# Design review: a nanobody against probable lactoylglutathione lyase

The target is probable lactoylglutathione lyase, possibly a single domain of it, and the binder is a nanobody. Residues in both chains are numbered sequentially from the first one shown, not by an antibody scheme.

Target sequence: MFLLHTMIRVGDLDKSLQFYCDILGMNLLRKKDYPSGEFTLAFVGYGKESENAVIELTHNWGTDKYDLGNGFGHIALGVEDIYSTCDKIRDKGGKVVREPGPMKHGTTVIAFVEDPDGYKIELIQTSSKKD

Starting binder sequence: QVKLQQSGGGLVQPGGSLRLSCAASESISKYNLVGWYRQAPGNQRELVATITRKDKAYYADSVKGRFTISRDNAKNTVYLQMNNLEPGDTAVYYCNLKLLLGIDSSILYWGQGTQVTVSS

This is the structural model for those sequences.
């Protein structure tokens, strides 16, 4: 078994694609309308879908927002330089909701950004970087 | 309760065109989706075209490039321009207003239906 994707529902697919592709640098891997179900699917990620888990963006036609509840946490992305990455995200209009820094109960450096629907994206520094 | 009055159907030869109209007794701008469905005898009703409050249009694959949905909020009317008609387009066409109440909950209002027949 291997993880194929995580699905999230989005209110404005164009804004979501701007966030995941233009701001976070993902590739749009595929996108298709399903008229019988009145929804559109888009798949985004950092590599080929055959080799990497991806995010499935589901847009139900006519639905502009969702109640996210309090049970879902976040999707995590590994980054090499979290401080410069957060700067680039802000420069492109992205929202950093937790500044990069060590975890409260550890040494791992993390940050959080927020997508257009309010989904939290955790950034985790996967390597140490020094000036 | 909203009333929907359809017009514009009929008999047409293959390759011909028709324009369907659906006039509502109230504003259509509040509905999340406004659209057209069709049903041939023995088949389930299927989506043809729908348009959002922000004028994003969606189409069934079988009608893309041949049909165009539009609306006029000032006249509370939705239209379906049908070009290059084929015998497979023969069906009763229904206009629909859809109000979304939640993830799996909606209110639907249907027009009375209009017959479109494509035959030589």
């Amino acid at each position: 078994m291997f993880l194929l994707h995580t699905m999230i529902r989005v209110g404005d697919l164009d804004k979501s694609l701007q966030f995941y592709c233009d701001i976070l640098g993902m590739n749009l891997l595929r996108k298709k309308d399903y008229p019988s179900g009145e929804f559109t699917l888009a798949f985004v990620g950092y590599g080929k879908e055959s080799e990497n888990a991806v995010i499935e963006l589901t847009h139900n036609w006519g639905t502009d927002k969702y109640d996210l509840g309090n049970g879902f946490g976040h999707i995590a992305l590994g980054v090499e330089d979290i401080y410069s990455t957060c700067d680039k995200i802000r420069d492109k209009g992205g929202k950093v909701v937790r500044e990069p820094g060590p975890m409260k109960h550890g040494t791992t450096v993390i940050a959080f950004v927020e997508d257009p629907d309010g989904y939290k994206i955790e950034l985790i520094q996967t390597s140490s970087k020094k000036d | 309760q909203v009333k929907l009055q359809q017009s514009g159907g009929g008999l047409v030869q293959p390759g011909g065109s028709l324009r369907l109209s659906c006039a509502a007794s109230e504003s259509i701008s509040k509905y999340n989706l406004v659209g057209w469905y069709r049903q041939a005898p023995g088949n389930q009703r299927e989506l043809v075209a729908t348009i959002t409050r922000k004028d994003k249009a969606y189409y069934a694959d079988s009608v893309k490039g041949r049909f165009t949905i539009s609306r006029d909020n000032a006249k509370n009317t939705v239209y379906l321009q049908m070009n290059n008609l084929e015998p497979g387009d023969t069906a009763v066409y229904y206009c629909n207003l859809k109000l979304l109440l939640g993830i799996d909950s909606s209110i639907l209002y249907w027009g009375q239906g209009t017959q479109v027949t494509v035959s030589s």

Every structure and binding outcome below was computed by a prediction model; none was measured.

Step 1. This step put leucine in place of Tyr58, in the binder's CDR2. The complex between the target and the leucine variant was predicted to bind far less tightly than the current lead, which stayed as it was. Tyr58 had packed against the target's Trp61, and the model could not place the leucine with confidence. Leucine is greasy but has no aromatic ring, which probably matters beside a tryptophan.

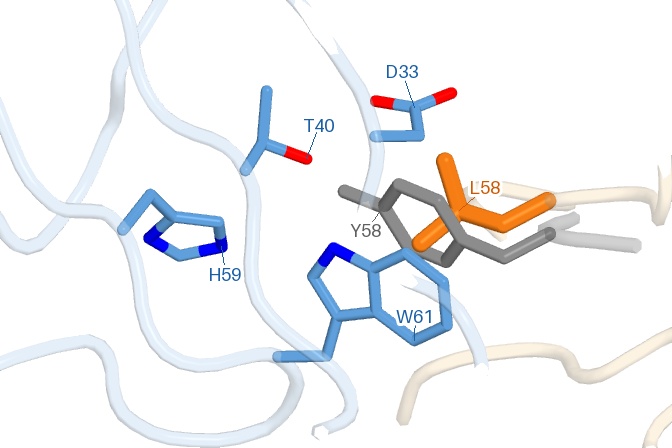
Leucine (orange) in place of the binder's Tyr58 (gray), near target residues Asp33, Thr40, His59 and Trp61 (blue). Only one of the repeated predictions is pictured each time, with dashes for its possible hydrogen bonds; a bond that most other predictions lack is treated as absent in the text.

Step 2. The same position was changed again, with lysine in place of Tyr58. The predicted effect of this change on binding was strongly detrimental, and the current lead was kept. The tyrosine's packing on the target's Trp61 was replaced by a side chain with no reliable position. Lysine brings a positive charge and no ring, so it was probably a poor partner for that aromatic surface.

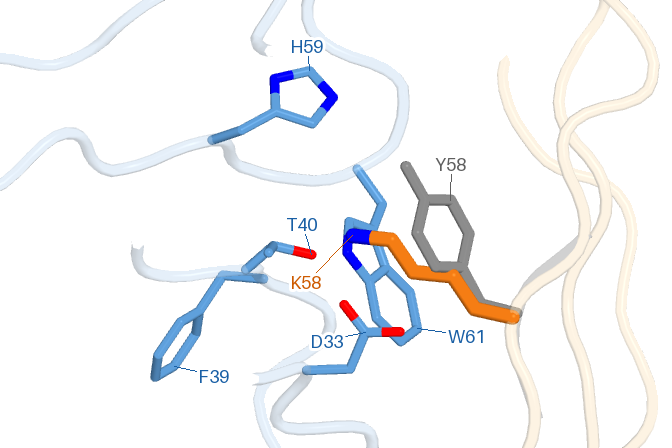
Lysine in place of the binder's Tyr58, laid onto the earlier design's pose, near target residues Asp33, Phe39, Thr40, His59 and Trp61.

Step 3. Here glycine took the place of Thr50, also in CDR2. When this change was introduced into the current lead, predicted binding to the target declined sharply, so it was not carried forward. Thr50 had also rested against the target's Trp61. Glycine has no side chain to offer that contact, which likely explains much of the loss, though the variant's pose was itself uncertain.

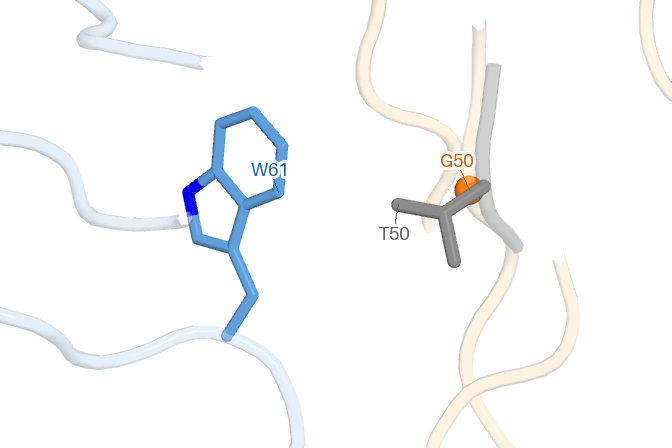
Glycine in place of the binder's Thr50, near the target's Trp61.

Step 4. Two changes came together: valine in place of Tyr58 and threonine in place of Leu100, in CDR3. With both installed, the binder was predicted to be a far inferior one, and the lead did not change. Tyr58 had packed on the target's Trp61 and Leu100 on its Gly62; neither replacement was confidently placed. Both new side chains are smaller, so lost contact area is a likely cause, but the two effects cannot be separated.

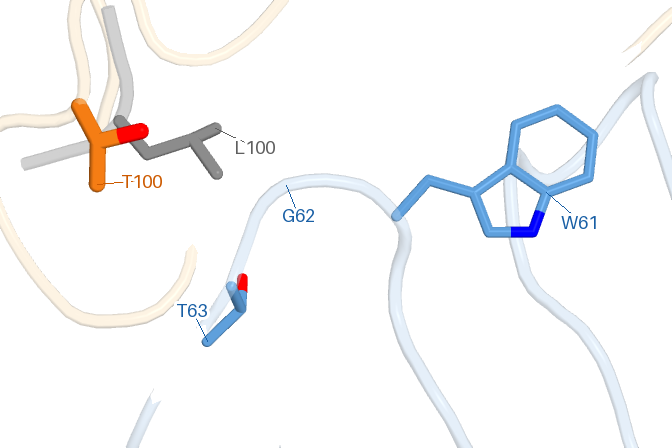
Threonine in place of the binder's Leu100, laid onto the earlier design's pose, near target residues Trp61, Gly62 and Thr63.

Step 5. Phenylalanine replaced both Asn32, in CDR1, and Tyr59, in CDR2. The complex between the target and this double variant was predicted to bind far less tightly than the current lead, which was retained. Asn32 had hydrogen-bonded to the backbone of the target's Gly62 and packed on that residue, while Tyr59 only grazed Pro35. Phenylalanine cannot make a side-chain hydrogen bond, so the change at Asn32 may have cost more, but the pair was not tested separately.

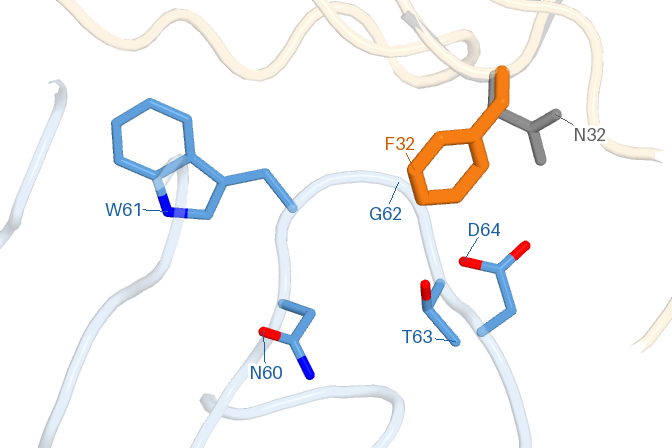
Phenylalanine in place of the binder's Asn32, laid onto the earlier design's pose, near target residues Asn60, Trp61, Gly62, Thr63 and Asp64.

Step 6. Methionine was placed at Leu33, in CDR1. The predicted effect of this change on binding was detrimental, and the lead stood. Leu33 had packed on the target's Trp61 and Gly62, whereas the methionine had no dependable pose. Both side chains are hydrophobic, so greasiness alone was not enough; methionine's longer, more flexible chain may fit less well.

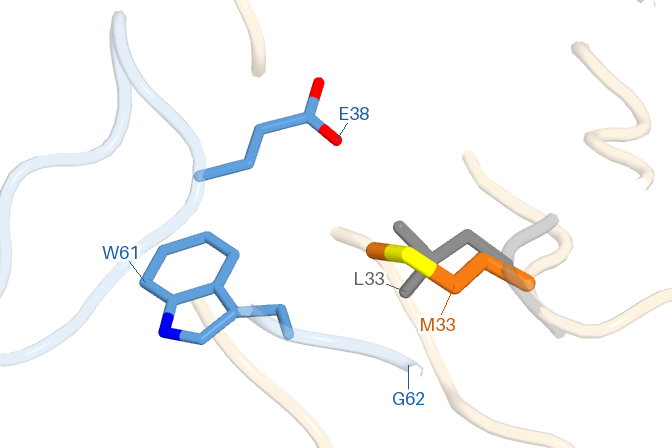
Methionine in place of the binder's Leu33, near target residues Glu38, Trp61 and Gly62.

Step 7. Arginine replaced Thr50 in CDR2, and glutamine replaced Lys98 in CDR3. When these changes were introduced into the current lead, predicted binding fell by a large margin, and neither was kept. Thr50 had packed on the target's Trp61, and Lys98 had formed a salt bridge with its Glu38. Glutamine is uncharged and cannot keep that salt bridge, a probable part of the loss, but the arginine's share is unknown.

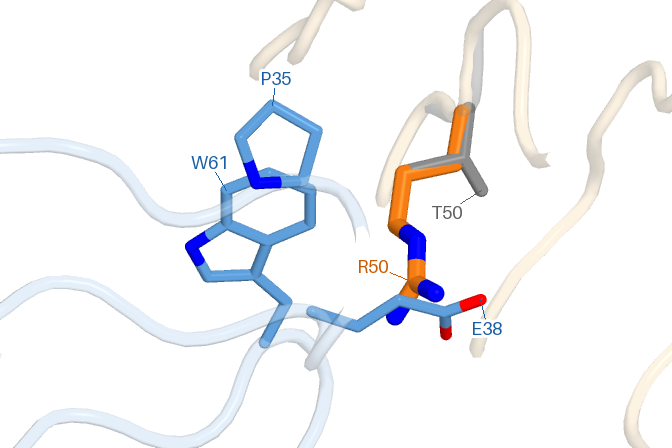
Arginine in place of the binder's Thr50, laid onto the earlier design's pose, near target residues Pro35, Glu38 and Trp61.

Step 8. Lysine was put in place of Leu33. With this change installed, the binder was predicted to be far inferior to the current lead, which went forward unaltered. The leucine's packing on the target's Trp61 and Gly62 gave way to a side chain that could not be positioned reliably. A charged group is likely a poor substitute for a greasy one at this contact.

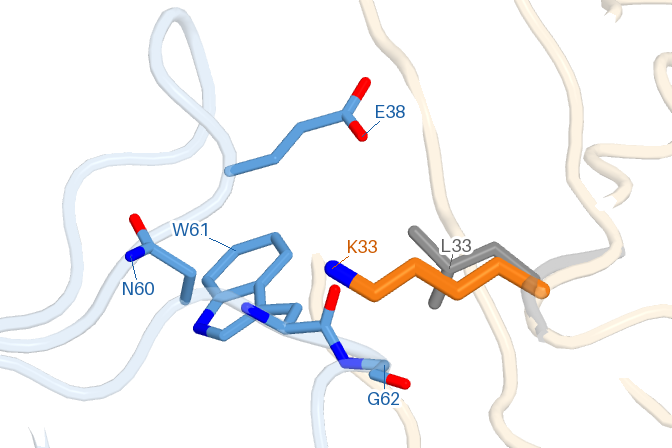
Lysine in place of the binder's Leu33, laid onto the earlier design's pose, near target residues Glu38, Asn60, Trp61 and Gly62.

Step 9. Lysine replaced Ser106, in CDR3. The complex between the target and this variant was predicted to bind more tightly than the current lead, so the change was carried forward. Neither the serine nor the lysine held a lasting contact with the target. The contacts therefore do not explain the gain.

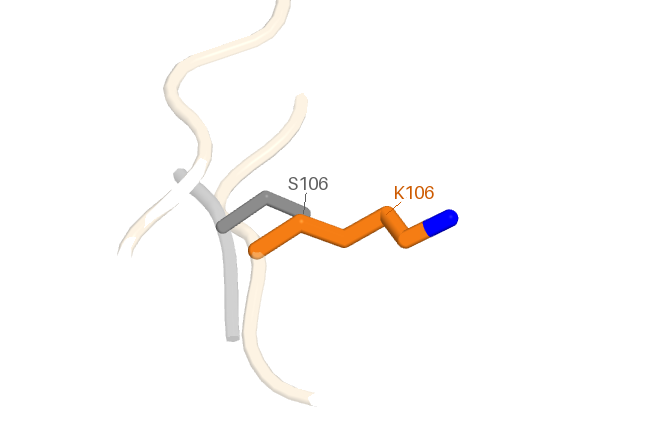
Lysine in place of the binder's Ser106, with no target residue close enough to be drawn.

Step 10. Next door, tyrosine took the place of Ser105. The predicted effect of this change on binding was severely detrimental, and the lead from Step 9 remained. Ser105 had made no lasting contact with the target, and the tyrosine could not be placed with confidence. Its much larger side chain may not have been accommodated, but the contacts cannot show this.

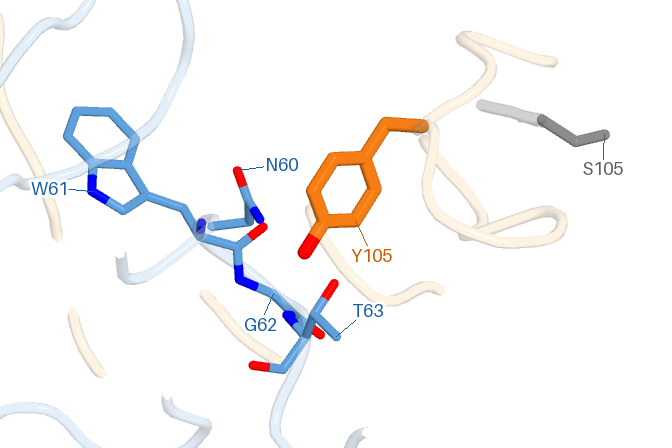
Tyrosine in place of the binder's Ser105, laid onto the earlier design's pose, near target residues Asn60, Trp61, Gly62 and Thr63.

Step 11. Lysine in place of Tyr58 was tried again, now alongside Lys106. When it was introduced into the current lead, predicted binding to the target declined steeply, and it was left out. In this lead Tyr58 both packed on the target's Trp61 and hydrogen-bonded to its His59. Lysine again had no trustworthy pose, and its lack of an aromatic ring remains the likeliest problem.

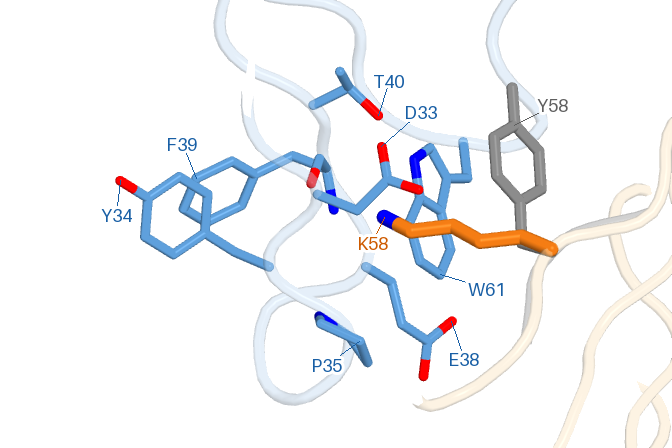
Lysine in place of the binder's Tyr58, laid onto the earlier design's pose, near target residues Asp33, Tyr34, Pro35, Glu38, Phe39, Thr40 and Trp61.

Step 12. Aspartate replaced Leu33 in CDR1, and glycine replaced Lys54 in CDR2. With both installed, the binder was predicted to be much inferior, and the current lead was kept. Leu33 had packed on the target's Trp61 and Gly62; Lys54 had made only marginal contact with Asp64. Swapping a greasy side chain for a negative charge was probably harmful, though the glycine may have contributed.

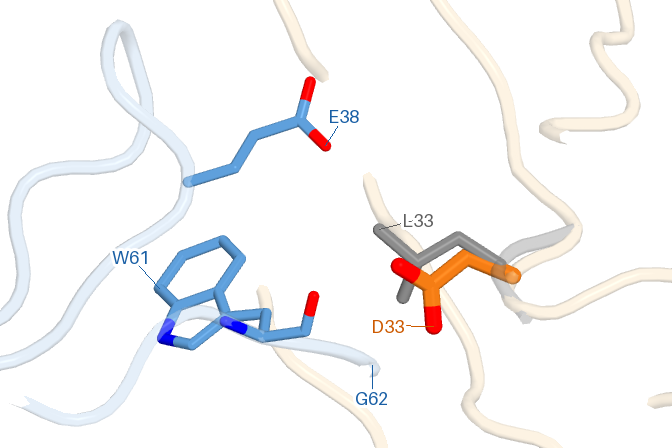
Aspartate in place of the binder's Leu33, laid onto the earlier design's pose, near target residues Glu38, Trp61 and Gly62.

Step 13. Threonine replaced Lys56 and phenylalanine replaced Tyr58, both in CDR2. The complex between the target and this double variant was predicted to bind less tightly than the current lead, which was not updated. Phenylalanine kept the packing on the target's Trp61 but lost the hydrogen bond to His59, and threonine lost the salt bridge from Lys56 to Asp14. Losing these polar contacts plausibly weakened the complex, in proportions that cannot be assigned.

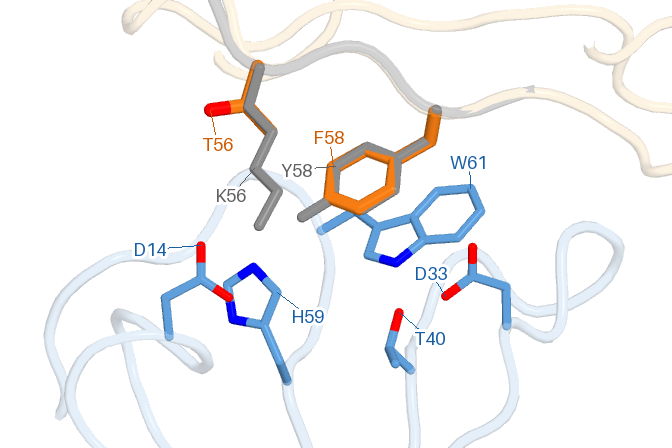
Phenylalanine in place of the binder's Tyr58 and threonine in place of Lys56, near target residues Asp14, Asp33, Thr40, His59 and Trp61.

Step 14. Glutamate replaced Thr52 in CDR2, and lysine replaced Leu100 in CDR3. The predicted effect of the pair on binding was favorable, and both changes joined the lead. Glu52 gained hydrogen bonds to the target's His59 and to the backbone of Gly62, where Thr52 had made only slight contact. Lys100 kept the leucine's packing on Gly62 and added hydrogen bonds to Thr63 and the backbone of Trp61. These polar contacts likely outweighed a new drawback, the binder's Lys54 lying near the target's like-charged Lys15.

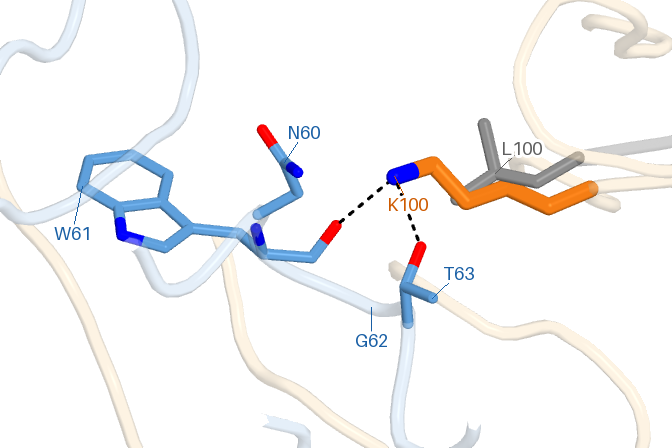
Lysine in place of the binder's Leu100, near target residues Asn60, Trp61, Gly62 and Thr63.

Step 15. Two more CDR3 leucines were changed, with lysine in place of Leu101 and aspartate in place of Leu108. When these were introduced into the current lead, predicted binding to the target improved, and both were carried forward. None of the old or new side chains held a lasting contact with the target. The binder's Ile103 did gain packing on the target's Arg9, but how the changes led to that is not clear from the contacts.

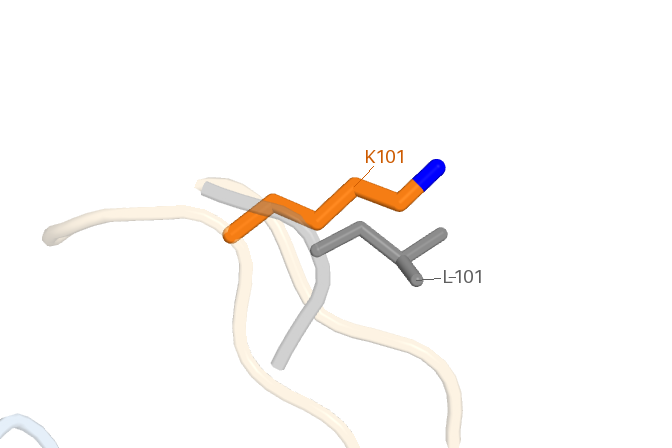
Lysine in place of the binder's Leu101, with no target residue close enough to be drawn.

Step 16. Tryptophan took the place of Gly102, in the same loop. With this change installed, the binder was predicted to be far inferior, and the lead from Step 15 held. Gly102 had only skimmed the target's Thr63, and the tryptophan found no stable contact of its own. Ile103 also lost its packing on Arg9, perhaps because so large a side chain disturbed the loop.

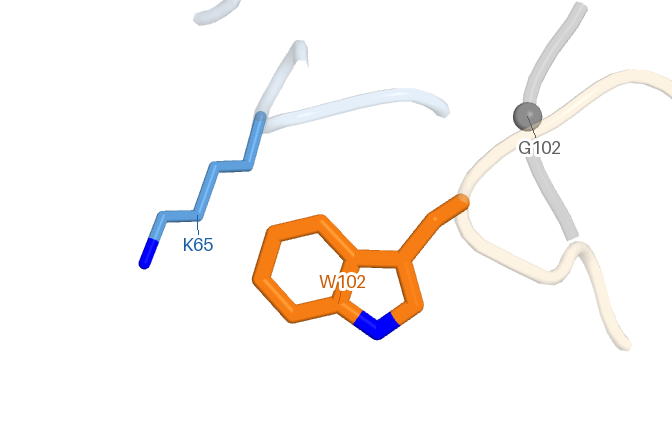
Tryptophan in place of the binder's Gly102, with the old binder laid onto the new pose, near the target's Lys65.

Step 17. Serine replaced Arg53 in CDR2, and leucine replaced Lys100 in CDR3. The complex between the target and this double variant was predicted to bind less tightly than the current lead, which was left alone. Leu100 still packed on the target's Gly62 but lost the hydrogen bonds to Thr63 and the backbone of Trp61, as a side chain without polar groups must. Arg53 had made only a weak contact with Asp64, and Ile103's packing on Arg9 also disappeared, so the cause is not isolated.

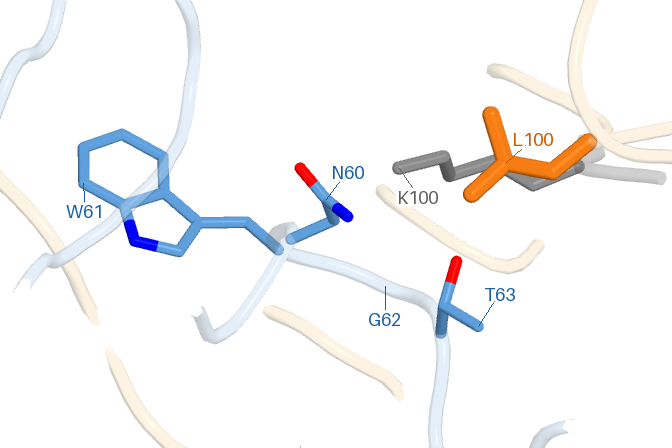
Leucine in place of the binder's Lys100, near target residues Asn60, Trp61, Gly62 and Thr63.

Step 18. Asparagine was put in place of Tyr58. The predicted effect of this change on binding was detrimental, and it was not adopted. Asparagine still touched the target's Trp61, but Thr50 lost its packing there and Lys100 lost its packing on Gly62. Glu52 gained packing on His59 and Trp61, and Leu47 moved from Pro35 to Glu38. A small polar side chain probably cannot replace the broad aromatic ring.

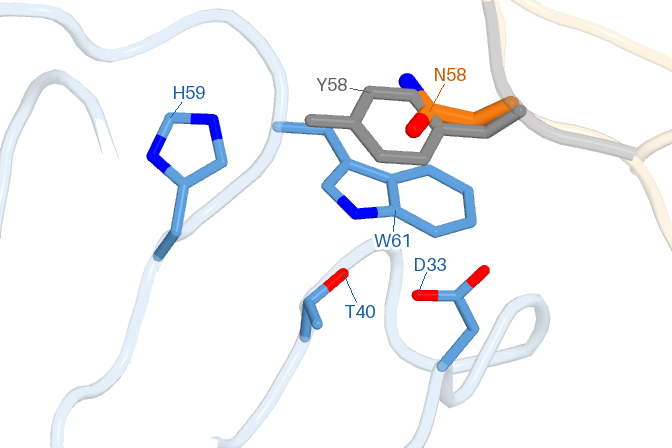
Asparagine in place of the binder's Tyr58, near target residues Asp33, Thr40, His59 and Trp61.

The overall best design is the lead from Step 15, carrying Glu52, Lys100, Lys101, Lys106 and Asp108. It was predicted to bind far more tightly than the starting design, with moderate confidence in its modelled interface.

Final binder sequence: QVKLQQSGGGLVQPGGSLRLSCAASESISKYNLVGWYRQAPGNQRELVATIERKDKAYYADSVKGRFTISRDNAKNTVYLQMNNLEPGDTAVYYCNLKLKKGIDSKIDYWGQGTQVTVSS

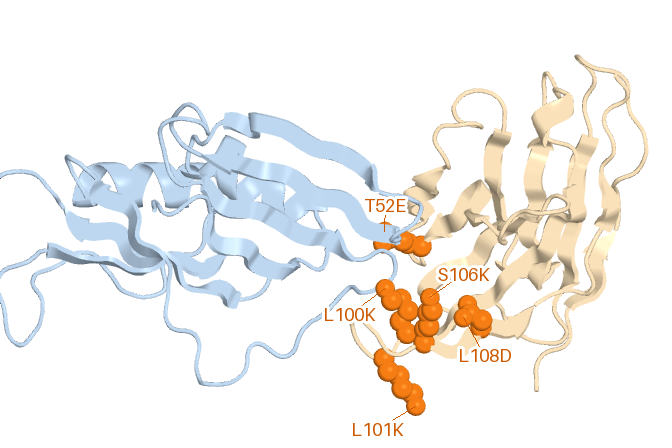
The whole final complex, with the target in pale blue, the binder in pale orange and the side chains that differ from the start as orange spheres.

What this target wants, as far as the predictions go, is a binder built around Trp61 and Gly62. At position 58 they favor tyrosine: leucine, lysine and asparagine each fared worse alone, and valine and phenylalanine fared worse in pairs. An aromatic ring seems necessary there, and the hydroxyl may help too. Position 33 favors leucine over methionine or lysine, and probably over aspartate. Position 50 favors threonine over glycine, and arginine did poorly in a pair.

Polar side chains appear to suit the edges of this site. Asn32 is worth keeping for its hydrogen bond to the backbone of Gly62, and Lys98 for the positive charge it can offer Glu38, though each was tested only alongside another change. Glutamate at 52 and lysine at 100 are favored as a pair, for their hydrogen bonds around His59, Trp61, Gly62 and Thr63.

In CDR3, the predictions favor lysine at 106 and the pair of Lys101 and Asp108, for reasons the contacts do not reveal. They advise against bulky aromatics at 102 and 105. Ile103's contact with Arg9 is worth watching, since it was absent from two weaker variants, but it was never tested directly.